# Substitutions in an antibody Fv directed at a DUF4440 protein

The binder covers a mostly helical surface of a DUF4440 domain-containing protein from Segetibacter. Small and hydrophobic side chains make up much of this patch, which ends in a pair of lysines and a short loop. All structures and binding effects described here are computed, and none has been measured.

Target sequence, possibly a single domain of the protein: MRDKILIMLLMVSSISVNAQTFSVEERKVNEVIIKMFDGIAELDFSKISKNATKDMIVLESGAIWNLDSLTARLAPLKKTDFKRTNKLDFIKTEVKANTAWVYYNNTAEMLINGKPRNANWLESAVLVKEGNDWKIKLLHSTTVKPNK

Starting antibody Fv: VH: DVQLQESGPSLVKPSQTLSLTCSVTGDSITSNVVSWIRKFPGNRLEYMGYVISPDNTKYNPSLKSRISITRDTSKNQYYLDLNSVTTEDTATYYCANGDEVYWGQGTLVTVSA VL: DIVLTQSPATLSVTPGNSVSLSCRASQSLLVLLHWYQQKSHESPRLLIKFGSTLESGIPSRFSGSGSGTDFTLSINSVETEDFGMYFCQQDATKIDTFGGGTKLEIK

Binder residues carry the prefix H: for the heavy chain or L: for the light chain, and target residues have no prefix. Numbering runs sequentially along each chain and follows no antibody scheme.

In the starting model, the light chain lies across helical residues F45, S49, L67, D68, T71, A72 and A75, while its CDR-L3 loop engages K78 through salt bridges and backbone hydrogen bonds. The heavy chain surrounds K79, pairing it with H:E100, and reaches loop residues T80 and D81. Each step makes a substitution in the best design so far and is judged against that design.

## 1. H:I52T in CDR-H2

With H:I52T, computed binding goes down sharply. The isoleucine rests against K79 and T80, offering a nonpolar surface to the hydrocarbon parts of those residues. Threonine keeps the branched shape but is shorter and carries a hydroxyl. The variant cannot be placed reliably on the target, so no particular lost contact can be blamed. The starting design is retained.

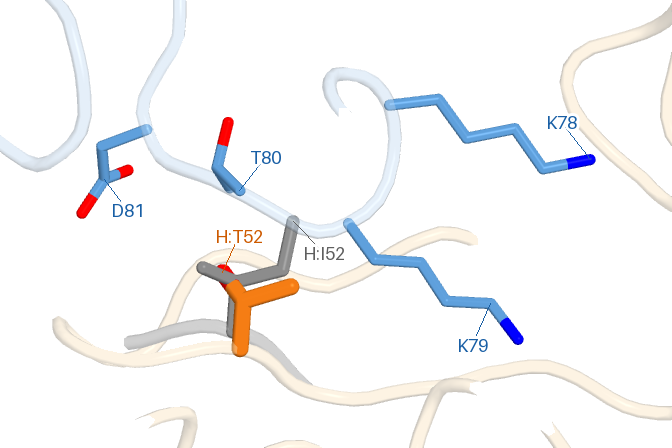
H:I52T near K78, K79, T80 and D81, with the variant superposed on the earlier design's pose, the old side chain in gray, the new one in orange and target residues in blue. Here and below, any dashes link polar atoms that lie close in one sampled model; the description keeps to bonds found in a majority of the models.

## 2. H:P54L in CDR-H2

H:P54L leaves computed binding essentially unchanged. Neither proline nor leucine makes lasting contact with the target here. The neighboring H:S53 gains a hydrogen bond to D81, perhaps because the loop is freer without proline, but this brings no clear benefit. The substitution is not kept.

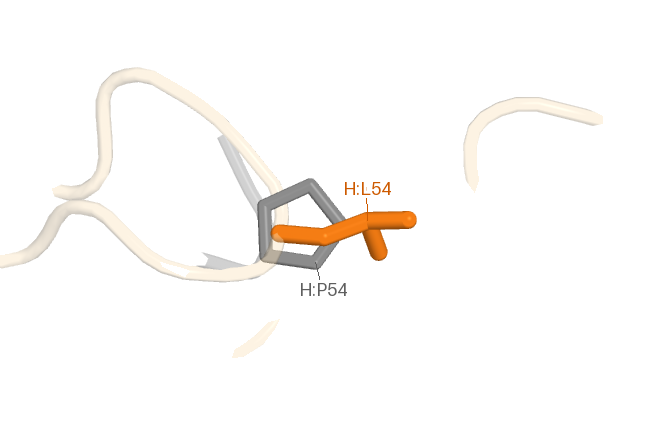
The site of H:P54L, with no target residue near enough to be drawn.

## 3. L:V31A in CDR-L1

Computed binding goes up with L:V31A. Both valine and alanine touch D68, so the contacts alone do not explain the gain. One possibility is that a smaller side chain crowds the aspartate less and leaves its carboxylate more open to water. This variant becomes the best design so far.

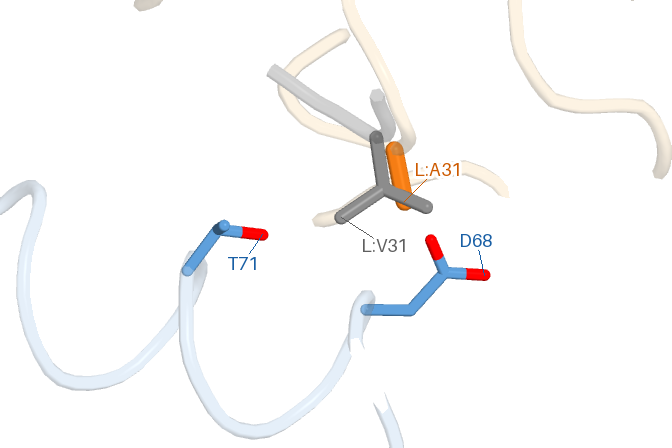
L:V31A beside target residues D68 and T71.

## 4. L:F50I in CDR-L2

After L:F50I, computed binding goes down. The phenylalanine ring lies against A72, whereas isoleucine holds no stable contact with the target. Elsewhere, L:A31 loses D68, L:L32 loses A75, and the salt bridge between L:D91 and K78 breaks.

New hydrogen bonds join L:Q27 to S46, L:S28 to S49, and the backbone of L:A92 to that of F45, but they do not compensate. The pattern suggests that the light chain shifts when a shorter, branched side chain replaces the ring. Phenylalanine stays.

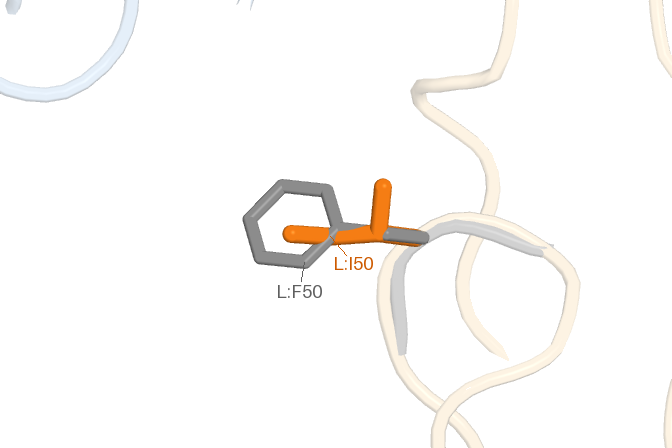
L:F50I with the previous binder superposed on the new pose and no target residue within drawing range.

## 5. H:I52T in CDR-H2

H:I52T, now made in the design carrying L:V31A, again sends computed binding far down. Isoleucine touches K79, T80 and D81 in this background, while threonine reaches only K79 and T80. The hydrogen bonds from H:N56 to D81 and from the H:G98 backbone to K79 disappear, as does the contact of L:L32 with A75. L:D96 gains a salt bridge to K79.

A plausible cost is the partial burial of a hydroxyl that finds no partner on the target. The substitution is dropped.

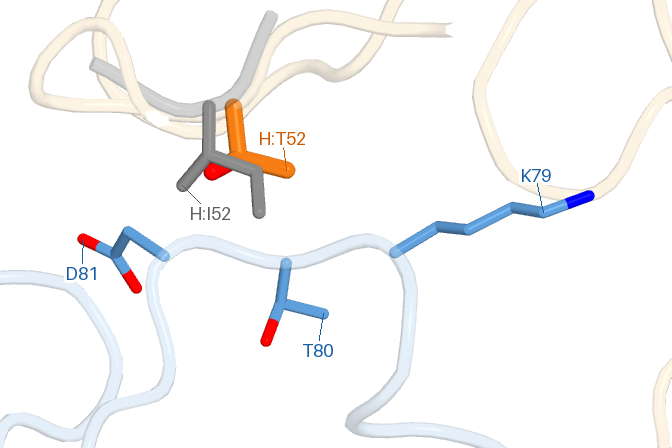
H:I52T with K79, T80 and D81, the previous binder superposed on the new pose.

## 6. L:L30F in CDR-L1

L:L30F raises computed binding. In the best design so far, the leucine touches S49 and T71. Phenylalanine keeps both and extends to F45, L67 and D68, while L:L32 picks up A72. The broad ring probably covers this partly hydrophobic patch between helices more completely than leucine does. The design carried forward is L:L30F/V31A.

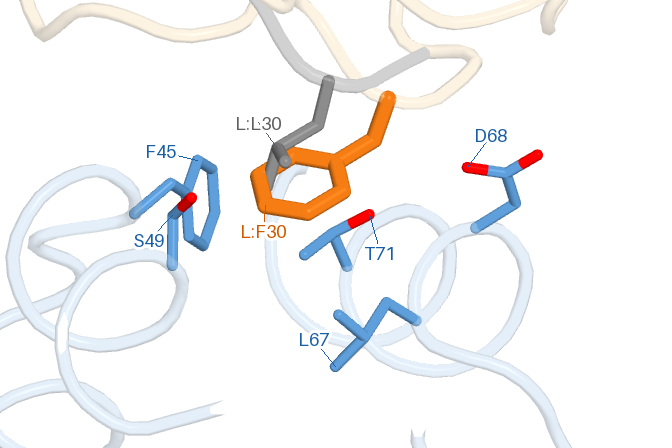
L:L30F among target residues F45, S49, L67, D68 and T71.

## 7. L:A92Y in CDR-L3

Computed binding goes up when L:A92Y is introduced. Alanine only grazes F45, whereas tyrosine lies against F45 and S46 and hydrogen bonds to their backbone. L:F50 also gains contact with P76, and L:L32 loses A75. The larger side chain appears to use helical surface that alanine leaves uncovered, although this step cannot separate the ring's contribution from the hydroxyl's. The best design so far is now L:L30F/V31A/A92Y.

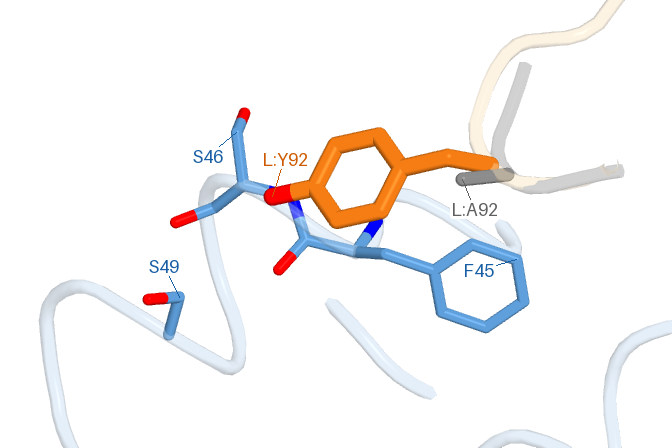
L:A92Y next to F45, S46 and S49 of the target.

## 8. L:D91Q in CDR-L3

L:D91Q makes no appreciable difference to computed binding. Glutamine preserves the backbone hydrogen bond to K78 but, being neutral, cannot form the aspartate's salt bridge. L:D96 also loses its salt bridge to K78, and L:F50 leaves P76. These ion pairs seem to contribute little overall, possibly because pairing charges costs them favorable contact with water. Aspartate is retained.

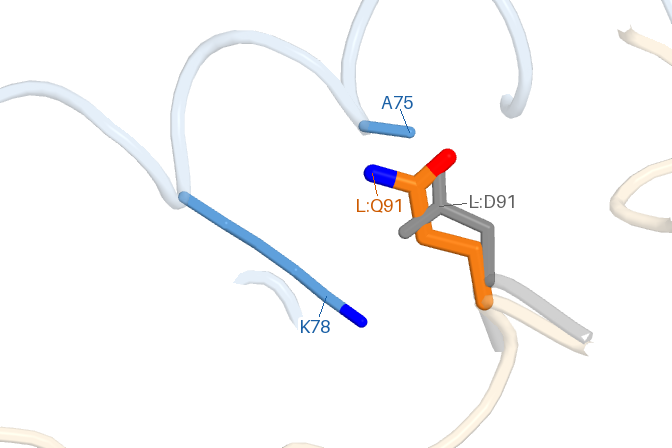
L:D91Q with target residues A75 and K78.

## 9. L:F30Y in CDR-L1

With L:F30Y, computed binding goes down. Tyrosine touches S49, L67, D68 and T71, just as phenylalanine does in the best design so far, and adds a hydrogen bond to S49. The contacts therefore offer no direct reason for the decline. The hydroxyl may fit poorly here, or lose more on leaving water than the new bond repays. The substitution is discarded.

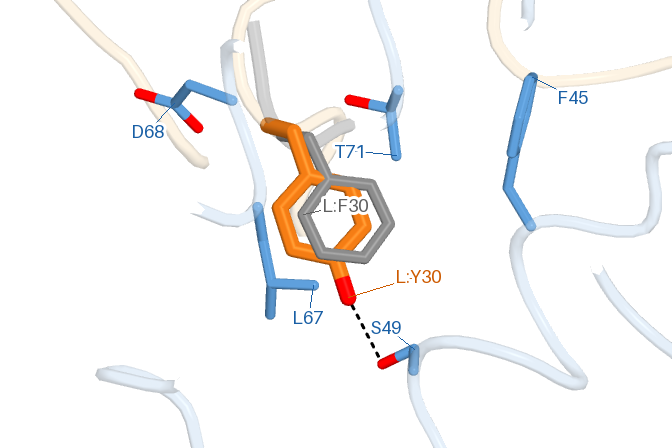
L:F30Y surrounded by F45, S49, L67, D68 and T71.

## 10. L:F50Y in CDR-L2

Computed binding holds about level with L:F50Y. Phenylalanine touches A72 and P76, and tyrosine keeps only A72. Set beside the isoleucine of step 4, this suggests that an aromatic ring reaching A72 is the useful feature and that an added hydroxyl is tolerated. The best design so far is unchanged.

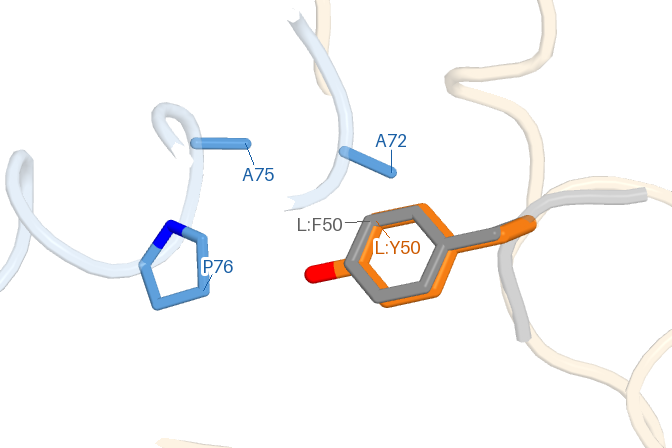
L:F50Y near target residues A72, A75 and P76.

## 11. H:G98S in CDR-H3

H:G98S has little effect on computed binding. The backbone hydrogen bond to K79 survives, and serine adds contact with that lysine, while H:N56 loses its bond to D81. There seems to be room for a small side chain here, but no net advantage, so glycine remains.

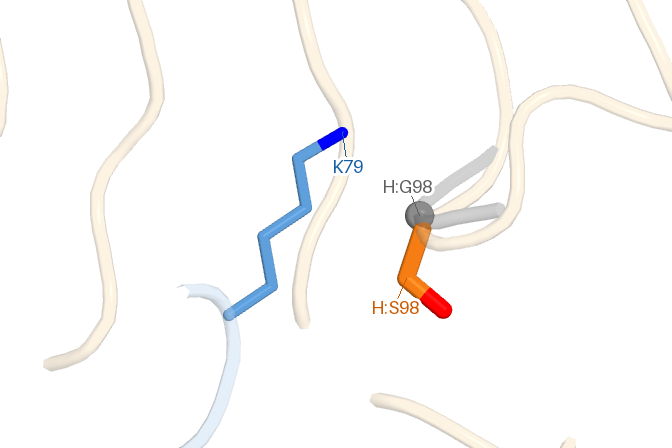
H:G98S beside K79 of the target.

## 12. H:I52A in CDR-H2

After H:I52A, computed binding stays much the same. Alanine keeps K79 and T80 but not D81, and the bonds from H:N56 to D81 and from H:G98 to K79 are lost. H:N56 instead bonds to the backbone of K78 and T80, and H:D55 forms a salt bridge with K83.

Threonine in step 5 suffers these same losses, so neither they nor reduced size alone accounts for its result. Its hydroxyl may be the problem, or alanine may permit a compensating rearrangement that threonine does not. Isoleucine is kept.

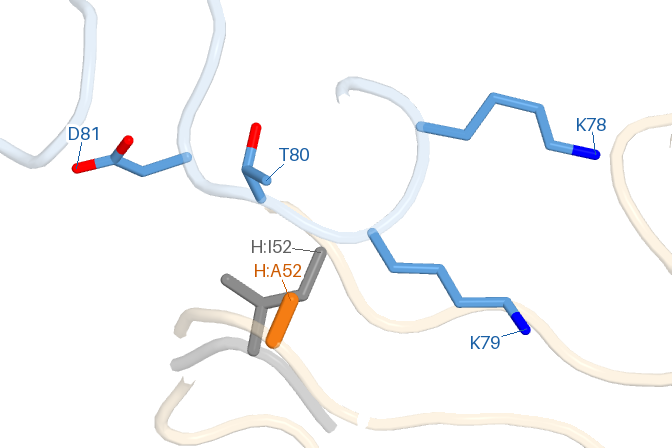
H:I52A with target residues K78, K79, T80 and D81.

## 13. H:V33A in CDR-H1

H:V33A barely moves computed binding. Alanine touches K79 as valine does, which suggests that the extra methyl groups add little against this lysine. The substitution is not carried forward.

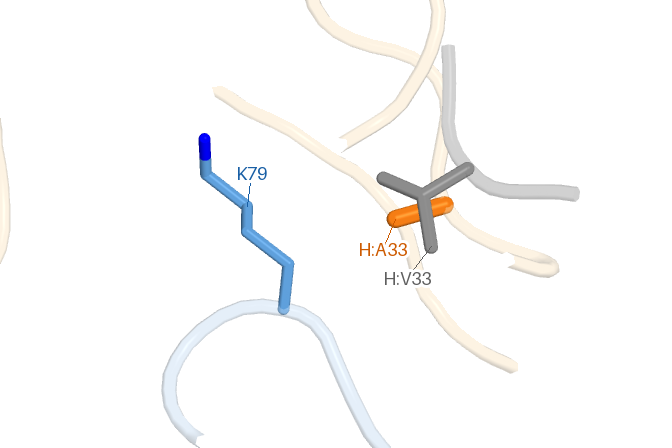
H:V33A next to target residue K79.

## 14. L:Y92F in CDR-L3

Computed binding remains about the same with L:Y92F. Phenylalanine still lies against F45 and S46 but lacks the hydrogen bonds to their backbone. The gain in step 7 therefore probably comes mainly from the ring. Tyrosine is retained.

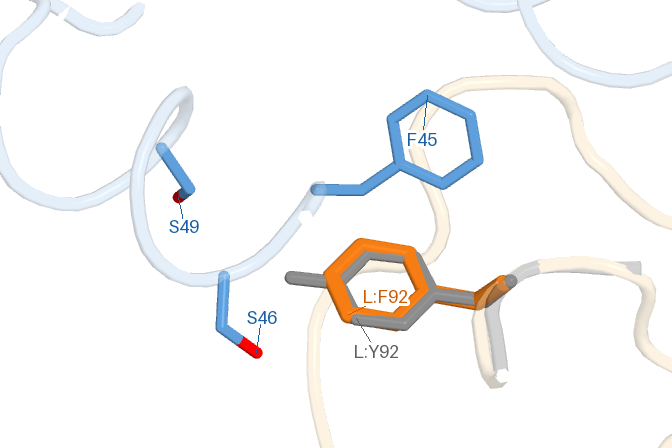
L:Y92F alongside F45, S46 and S49.

## The best design and what the target favors

The best design overall is L:L30F/V31A/A92Y, with the heavy chain unaltered. Its computed binding is far above that of the starting design, and its interface is predicted with confidence.

Final sequence: VH: DVQLQESGPSLVKPSQTLSLTCSVTGDSITSNVVSWIRKFPGNRLEYMGYVISPDNTKYNPSLKSRISITRDTSKNQYYLDLNSVTTEDTATYYCANGDEVYWGQGTLVTVSA VL: DIVLTQSPATLSVTPGNSVSLSCRASQSLFALLHWYQQKSHESPRLLIKFGSTLESGIPSRFSGSGSGTDFTLSINSVETEDFGMYFCQQDYTKIDTFGGGTKLEIK

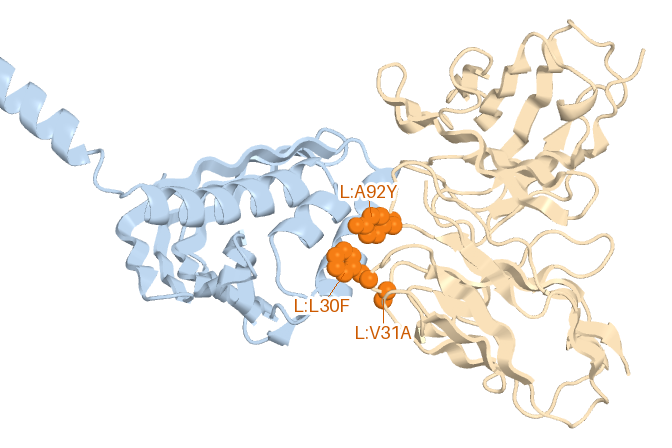
The final complex, with the target in pale blue, the binder in pale orange and side chains that differ from the start as orange spheres.

The predictions favor aromatic coverage of the helices: phenylalanine at L:30 over S49, L67, D68 and T71, and either tyrosine or phenylalanine at L:92 against F45 and S46 and at L:50 against A72. Beside D68, alanine is preferred to valine at L:31. In the final model, D68 also hydrogen bonds to the L:A31 backbone and to L:S67.

At the other end, CDR-L3 holds K78, while H:Y47, H:Y50 and H:E100, all untested, engage K79. The charge at L:91 appears dispensable, and small residues suffice at H:33 and H:98. At H:52, the predictions favor a nonpolar side chain, isoleucine or alanine, against K79 and T80. They argue against threonine at H:52, isoleucine at L:50 and tyrosine at L:30, and they favor well-placed rings over additional hydrogen bonds.